# Reading a minibinder interface on ketosteroid isomerase

The surface covered by the binder was a largely hydrophobic stretch of an actinomycete ketosteroid isomerase, formed by strands and neighbouring helices and bordered by charged residues and loops. The 72-residue minibinder lay against it mainly through its first and third helices.

Target sequence: MTARTTPTVRGTAHTGGRRTSAGCAAVGERTIHGVTHREFTKLPELYAEDAVVEHPFAPVGSPERLLRGRDELREHFSRVLTRGLDMRAEDLLVHETADPEVIIAEFNYRGRVAATAEPIEIACVFVIRLRDGRIVSSRDHAHRAASPPGSC

Starting binder: MKKAEAYLVILIILAKSFLYGFDPSKDEKSKKILKKQLEKGIKYQGNKEQFEIAKEIFKDNGVDLDEILKSD

Predicted structure:
């Protein structure tokens, strides 16, 4: 019996990582309202129907480590929307390679976690194969630089 | 690979910023980056269909790329 019945005091702010309260709702609400329309249904159309997208630095076993086809991409984009990140892409560089189908894109996502305002930076190197104007494969190397270790 | 495809990739990366809660047209630095990549992509005139899809994605998120191209 592990119920905590004695301390039911309501605070105005709640910062517990495992227990969330209404204290973070205002920050999350601003982030949601700061992006008026998050329409992403056409993003998969920029990929080939059978495109393969990998995130080689994603944890083993995570769904985004390997995505096959537009339906899985659509699900992935939907999950990204729930992460509560407020970031922009910066420092874009695109490199051609000796293979005329392959390019390498470097850029950084910089911003913050909307709920905590914690600064976040993700360094990205995408190795992309294009055919007939669509992405047929992409390896999206994304590394969250200089972030504190997770406490969970 | 054609240069237009490289610039299309840049537009795709910027369009994905909407997934992260960021509208690149609302920040002057990001807006300048977006405009520069559009100008490069249009100049090379490849992958016209894919550029139109990208414009639709931005329009669906409240951003008119034709207006970005006209801005200073």
């Amino acid at each position: 019996m592990t119920a905590r019945t004695t301390p039911t005091v309501r605070g105005t702010a709640h910062t517990g990582g495992r227990r969330t309260s209404a204290g973070c709702a205002a920050v999350g609400e601003r982030t949601i309202h700061g992006v008026t329309h998050r329409e992403f249904t056409k993003l998969p159309e920029l990929y080939a129907e059978d495109a393969v997208v990998e995130h080689p630095f994603a944890p083993v076993g995570s769904p985004e480590r390997l995505l096959r086809g537009r339906d899985e991409l659509r699900e992935h984009f939907s999950r990204v929307l729930t992460r509560g990140l407020d970031m922009r892409a910066e420092d874009l560089l695109v490199h051609e390679t000796a293979d005329p189908e392959v390019i390498i894109a470097e850029f950084n996502y910089r911003g913050r976690v909307a709920a905590t305002a914690e600064p976040i930076e993700i360094a990205c190197v995408f190795v992309i194969r294009l055919r007939d104007g669509r992405i047929v494969s992409s390896r999206d190397h994304a590394h969250r630089a200089a972030s504190p270790p997770g406490s969970c | 690979m054609k240069k237009a495809e490289a610039y299309l990739v840049i537009l795709i990366i910027l369009a994905k910023s909407f997934l992260y809660g960021f509208d690149p047209s609302k920040d002057e630095k990001s807006k300048k980056i977006l405009k520069k990549q559009l100008e490069k992509g249009i100049k090379y005139q490849g992958n016209k269909e894919q550029f139109e899809i990208a414009k639709e994605i931005f329009k669906d998120n409240g951003v008119d790329l034709d207006e970005i191209l006209k801005s200073d």

All structures and binding effects described here came from computational prediction, with no laboratory measurement behind them. Each candidate was made from, and compared with, the best design so far, called the parent. Substitutions always refer to the binder.

## 1. Glutamine 50 to serine

Gln50, in helix 3, rested against the target's Gly133. The predicted binding outcome for serine, relative to the starting design, was a gain, and this candidate became the parent. Ser50 hydrogen-bonded to the Gly133 backbone, and the binder's Ser17 gained a bond to the backbone of target Ala89. A short polar side chain probably suited this close approach to a loop.

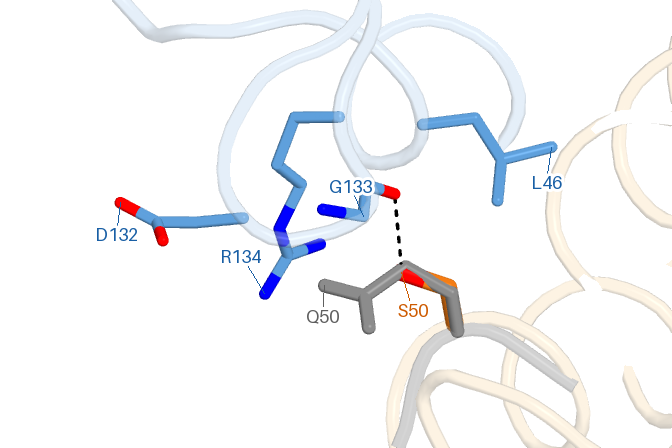
Glutamine 50 to serine near target Gly133 and Arg134, with the old side chain gray, the new one orange and target residues blue. The close-ups each come from a single predicted structure, whose polar contacts are dashed; the text goes by what most predictions agree on, which may be fewer bonds.

## 2. Tyrosine 20 to methionine

Tyr20, in helix 1, packed against the target's Val80, Leu85, Met87 and Tyr109 and made backbone-to-backbone hydrogen bonds with Asp86 and Met87. Predicted binding after the substitution was greatly reduced, and the parent stayed. No reliable bound arrangement emerged. Flexible methionine may have been a poor replacement for a broad ring that also steadied the backbone pairing.

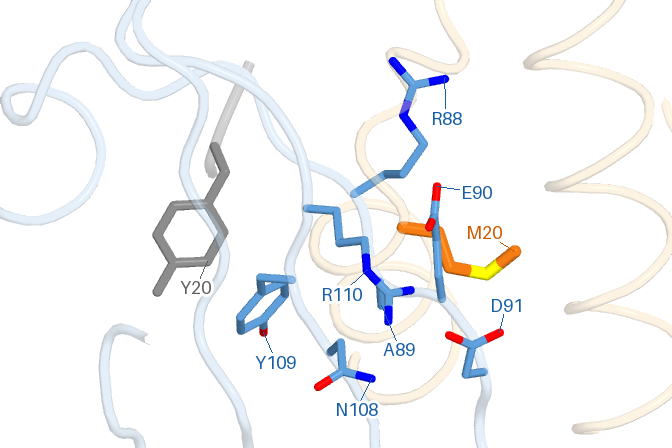
Tyrosine 20 to methionine, laid over the parent's pose, near target Arg88, Ala89 and Tyr109.

## 3. Lysine 2 to serine

Lys2, at the start of helix 1, had no consistent contact with the target. With serine there, the modelled complex weakened sharply, and the candidate was dropped. The binder could no longer be placed with confidence, a result the contacts did not explain.

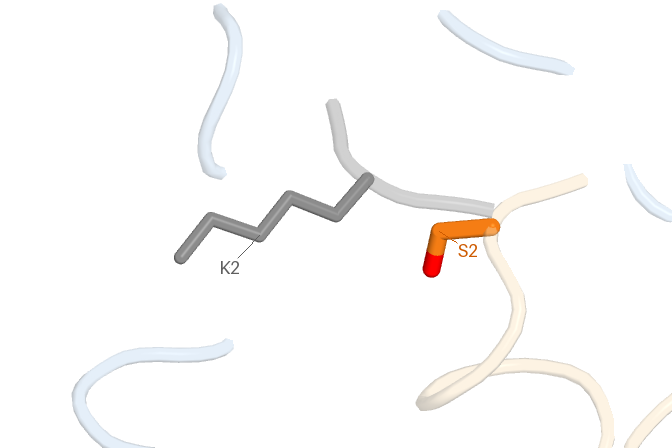
Lysine 2 to serine, laid over the parent's pose, with no target residue close enough to draw.

## 4. Glycine 21 to tryptophan and serine 50 to aspartate

Gly21, in the loop after helix 1, grazed the target's Arg38, Leu85 and Asp86, while Ser50 bonded to the Gly133 backbone. The predicted outcome for the pair was a large loss, so neither was kept. The binder's position became uncertain. Tryptophan may have strained the turn, and aspartate could not donate a hydrogen bond as serine could, but the two effects were not separable.

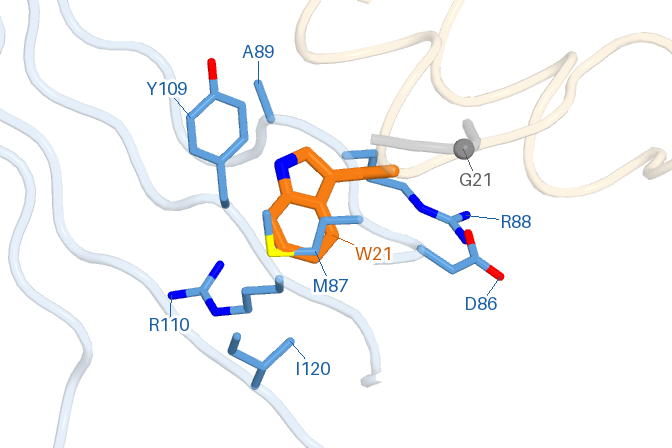
Glycine 21 to tryptophan, laid over the parent's pose, near target Asp86, Met87 and Arg88.

## 5. Phenylalanine 18 to tyrosine and isoleucine 57 to threonine

Phe18 brushed the target's Arg38 and Leu81, and Ile57 packed against its Lys42, Leu43 and Leu46. Computed binding after these substitutions was reduced, and the parent stood. Tyr18 touched Phe40 and bonded through its backbone to Arg38, but Thr57 reached only Leu43. The binder's Leu8 and Lys16 also lost contacts. Thinner hydrophobic packing at position 57 was a plausible, though unisolated, cause.

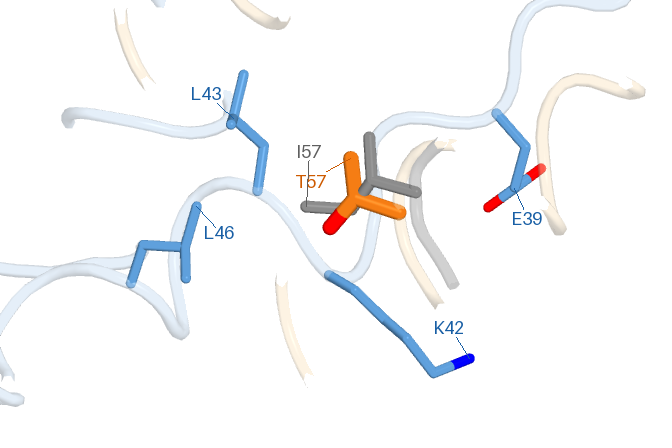
Isoleucine 57 to threonine beside target Lys42, Leu43 and Leu46.

## 6. Glutamate 49 to arginine

Glu49, in helix 3, formed a salt bridge with the target's Arg134. Owing to this substitution, the predicted complex became much weaker, and the parent was retained. No dependable pose was found. Reversing the charge presumably exchanged an attraction for a repulsion.

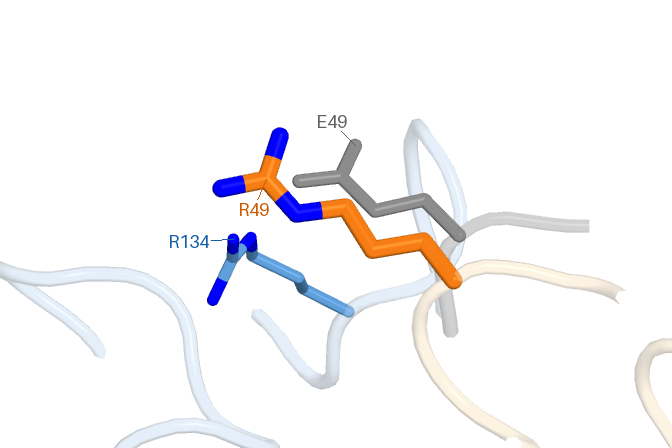
Glutamate 49 to arginine beside target Arg134.

## 7. Isoleucine 33 to arginine and asparagine 61 to lysine

Ile33, in helix 2, lightly touched the target's Arg88 and Glu90; Asn61 lay against its Glu39 and bonded to that residue's backbone. The computed outcome was a heavy loss, and both substitutions were discarded. The model settled on no clear placement. Arginine might have disturbed the binder's own packing, or lysine might have been too long to keep the backbone bond.

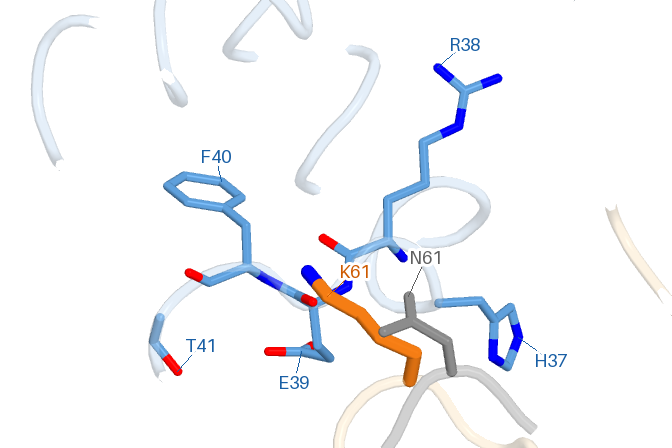
Asparagine 61 to lysine, laid over the parent's pose, near target Arg38, Glu39 and Phe40.

## 8. Glutamate 5 to asparagine

Glu5, in helix 1, leaned on the target's Leu130. Predicted binding after the substitution was improved, making this candidate the parent. Asn5 kept that contact, added Ile103 and hydrogen-bonded to the backbone of Pro100, although the binder's Ser17 lost its bond to Ala89. A neutral amide, able to donate a hydrogen bond, likely suited this hydrophobic edge better than a carboxylate.

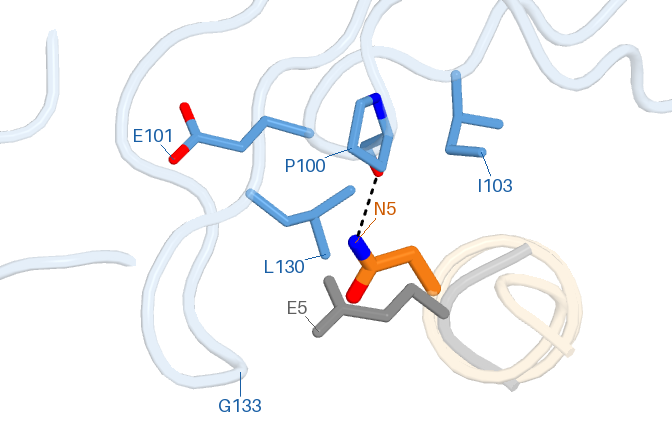
Glutamate 5 to asparagine near target Pro100, Ile103 and Leu130.

## 9. Isoleucine 53 to arginine

Ile53, in helix 3, packed against the target's Glu45 and Leu46. With arginine in its place, the modelled complex weakened, and the substitution was not kept. Arg53 still touched Glu45 and bonded to the Gly133 backbone, but it left Leu46 and brought positive charge close to Arg134. The binder's Glu49 salt bridge, Ser50 hydrogen bond and Lys16 contact with Leu43 all disappeared. The new bond apparently could not repay that disruption.

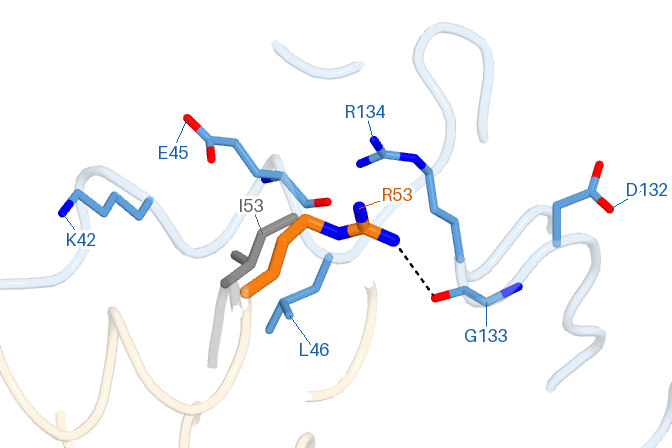
Isoleucine 53 to arginine among target Glu45, Leu46, Gly133 and Arg134.

## 10. Isoleucine 10 to lysine

Ile10, in helix 1, sat against the target's Leu92 and Val94. The predicted outcome for lysine was a large loss, leaving the parent in place. No trustworthy complex was obtained, probably because these nonpolar strand residues offered nothing to compensate a buried charge.

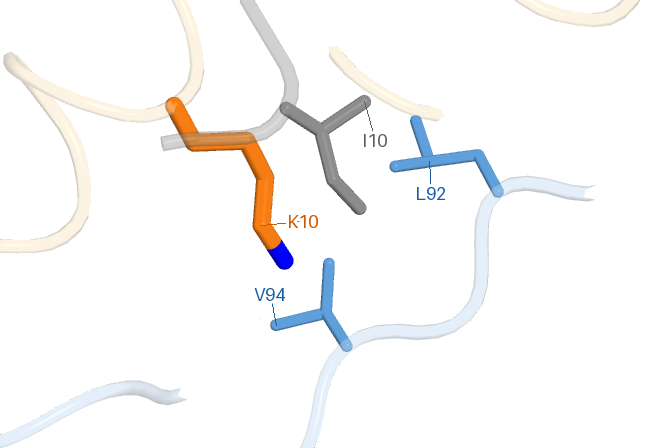
Isoleucine 10 to lysine, laid over the parent's pose, beside target Leu92 and Val94.

## 11. Lysine 2 to glutamate and phenylalanine 22 to leucine

In this parent, Lys2 touched the target's Pro100, and Phe22 packed against its Arg88. Computed binding after the pair of substitutions fell steeply, and neither was adopted. The binder had no well-defined position. Losing a ring beside arginine could have mattered, but replacing Lys2 alone had already been costly, so leucine could not be blamed with any certainty.

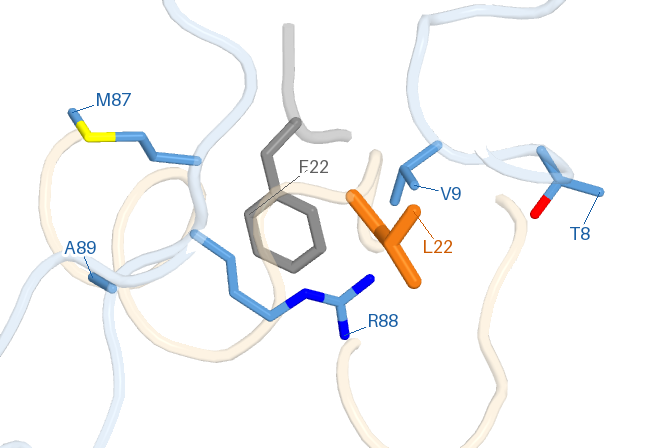
Phenylalanine 22 to leucine, laid over the parent's pose, near target Met87, Arg88 and Ala89.

## 12. Alanine 15 to tyrosine

Ala15, in helix 1, only just reached the target's Leu43. Owing to the substitution, the predicted complex weakened greatly, and the parent stayed. Tyr15 contacted Phe40, Lys42, Leu43 and Leu46 and bonded to the Glu39 backbone, but the binder shifted. Its Ser30 gained a bond to Arg88, while its Ile57 came away from Leu43. The ring seems to have made room for itself at the expense of the overall fit.

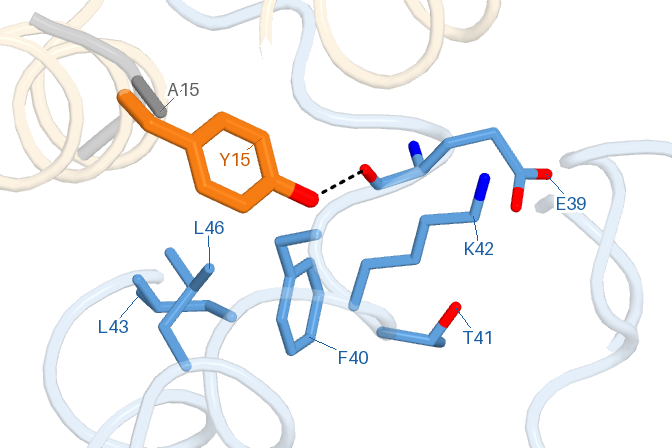
Alanine 15 to tyrosine among target Glu39, Phe40, Leu43 and Leu46.

## 13. Phenylalanine 22 to tryptophan and aspartate 27 to glutamate

Both loop residues engaged the target's Arg88, Phe22 by packing and Asp27 through a salt bridge. The modelled binding outcome was a loss, and the candidate was set aside. Both interactions survived, and the binder's Asn47 gained a bond to the backbone of target Asp132, so the contacts offered no clear explanation.

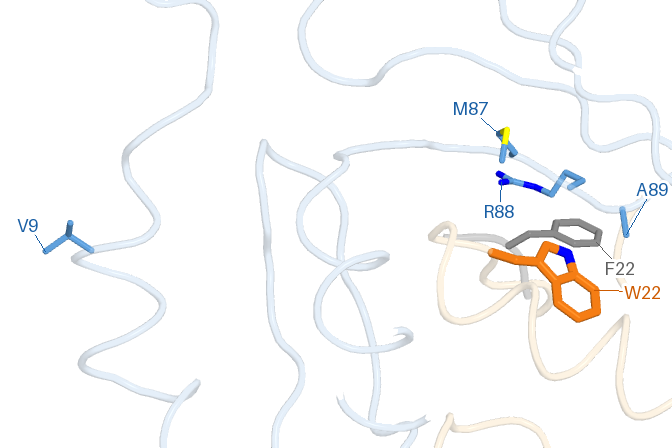
Phenylalanine 22 to tryptophan near target Met87, Arg88 and Ala89.

## 14. Leucine 19 to tyrosine and glutamate 49 to tryptophan

Leu19 nestled against the target's Phe40, Leu43 and Phe77, and Glu49 paired with its Arg134. Predicted binding after these substitutions was much reduced, so the parent remained. The model could not seat the binder reliably. Tyrosine may have crowded the hydrophobic site, but removal of the salt bridge, as in candidate 6, could have been enough.

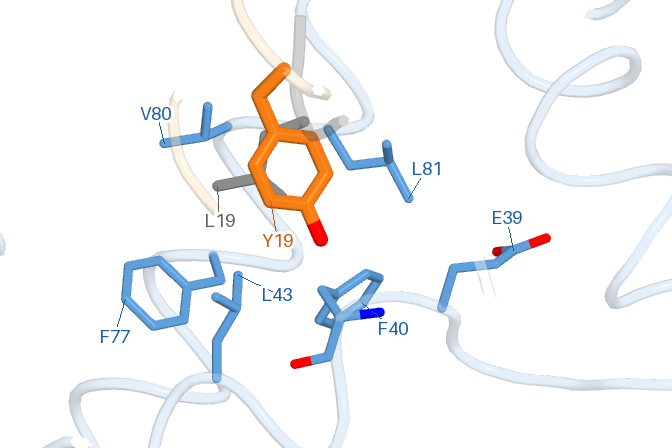
Leucine 19 to tyrosine, laid over the parent's pose, near target Phe40, Leu43 and Phe77.

## 15. Glycine 21 to glutamine

Gly21 made only glancing contact with the target's Leu85 and Asp86. With glutamine there, the computed complex weakened severely, and glycine was kept. No convincing pose remained. Together with candidate 4, this suggested that the turn needed glycine's small size or its freedom to adopt unusual backbone angles.

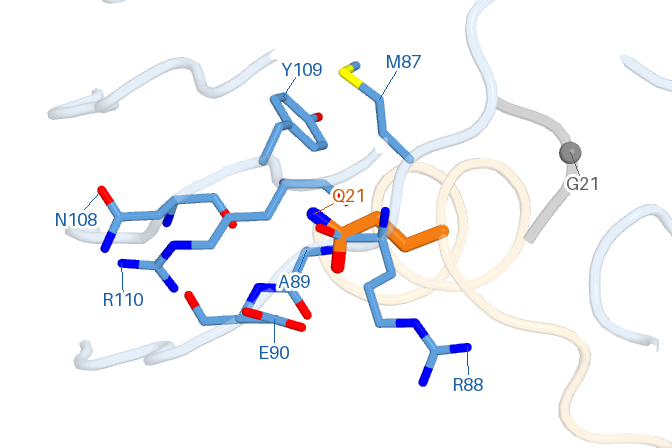
Glycine 21 to glutamine, laid over the parent's pose, near target Met87, Arg88 and Tyr109.

## 16. Phenylalanine 22 to histidine and serine 30 to glutamine

Phe22 lay against the target's Arg88, while Ser30, in helix 2, had no steady partner. The predicted outcome was a gain, and both substitutions passed into the new parent. His22 preserved the Arg88 contact, and Gln30 hydrogen-bonded to the backbone of target Ala89. Glutamine's longer reach may have helped, although neither substitution was tried alone.

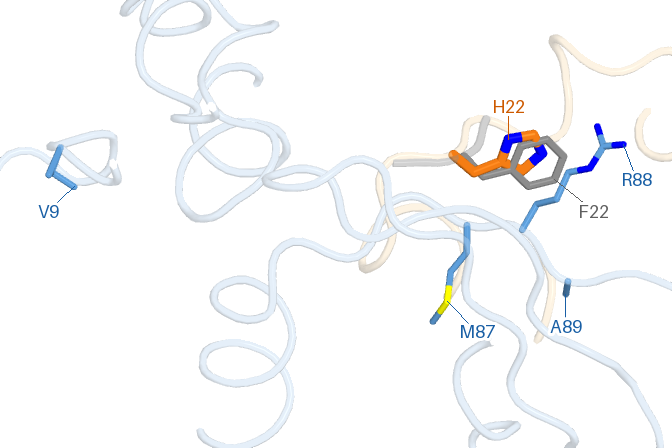
Phenylalanine 22 to histidine near target Met87, Arg88 and Ala89.

## 17. Lysine 2 to arginine and alanine 6 to aspartate

Lys2 touched the target's Pro100, and Ala6 skimmed its Val94 and Ile103. Modelled binding after these substitutions was sharply reduced, and both were rejected. The bound arrangement was left unresolved. Aspartate would have put charge against a nonpolar patch, yet every replacement of Lys2 had accompanied a large predicted loss, so either could have been responsible.

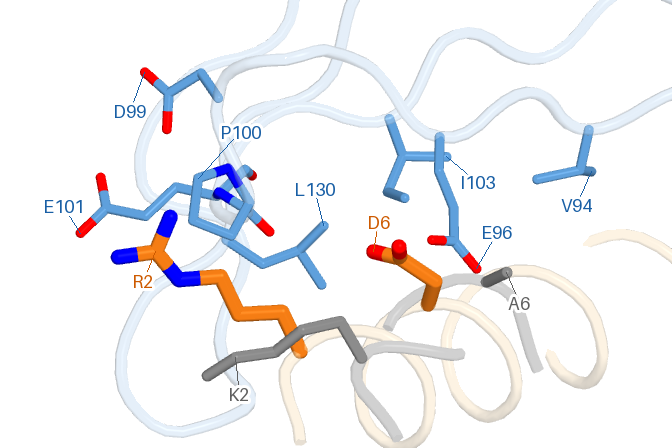
Lysine 2 to arginine and alanine 6 to aspartate, laid over the parent's pose, near target Val94, Pro100 and Ile103.

## 18. Leucine 19 to methionine

Leu19 packed against the target's Phe40, Leu43 and Phe77. With methionine, the predicted complex held about as well as before, and the parent was retained. Met19 kept those contacts, reached Val80 and Leu81, and bonded through its backbone to Arg38. The binder's Lys16 gained a hydrogen bond to Tyr47 and a salt bridge with Asp140, and its Ser17 bonded to the Ala89 backbone. The site apparently tolerated a flexible hydrophobic chain, but the contacts did not explain why these additions brought no advantage.

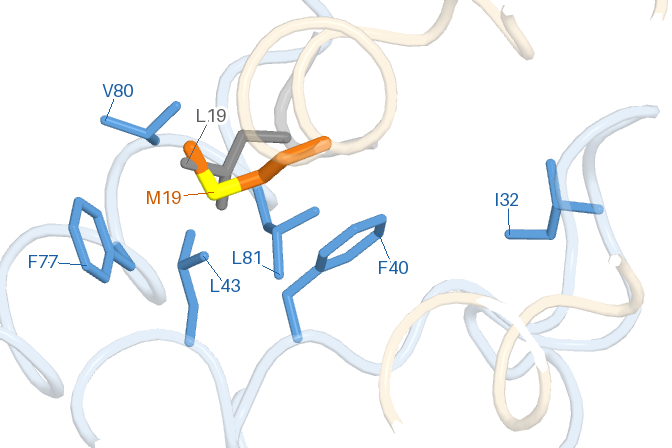
Leucine 19 to methionine among target Phe40, Leu43, Phe77, Val80 and Leu81.

## What this target wants from a binder

The best design was candidate 16, carrying Asn5, His22, Gln30 and Ser50. It was predicted to bind far better than the starting design, with a confidently modelled interface.

Final binder: MKKANAYLVILIILAKSFLYGHDPSKDEKQKKILKKQLEKGIKYQGNKESFEIAKEIFKDNGVDLDEILKSD

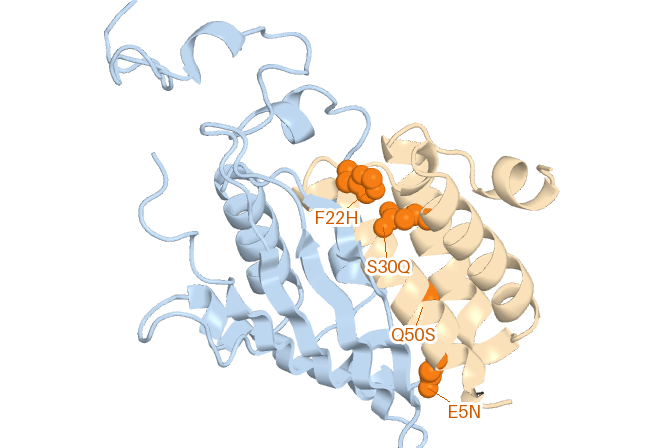
The final complex, with the target pale blue, the binder pale orange and side chains that differ from the start as orange spheres.

The predictions favored a hydrophobic centre. On helix 1, this meant Ile10 against the target's Leu92 and Val94, leucine or methionine at 19 against Phe40, Leu43 and Phe77, and Tyr20 beside Met87 and Tyr109. The binder's Val9, Ile12 and Ile13 completed that face but were never varied. On helix 3, Ile53 and Ile57 covered the target's Leu46.

Around this centre, the predictions favored neutral polar side chains that reached the target's backbone: Asn5 to Pro100, Ser50 to Gly133 and, introduced together with His22, Gln30 to Ala89. The binder's acidic residues met the target's basic ones, with Glu49 at Arg134, Asp27 at Arg88 and the untested Asp60 at Lys42.

The predictions disfavored charge on the hydrophobic face, positive charge near the target's Arg134, bulk at binder positions 15 and 21 and, for unclear reasons, replacement of the binder's Lys2. Extra contacts alone were a poor guide, particularly when they displaced interactions already in place.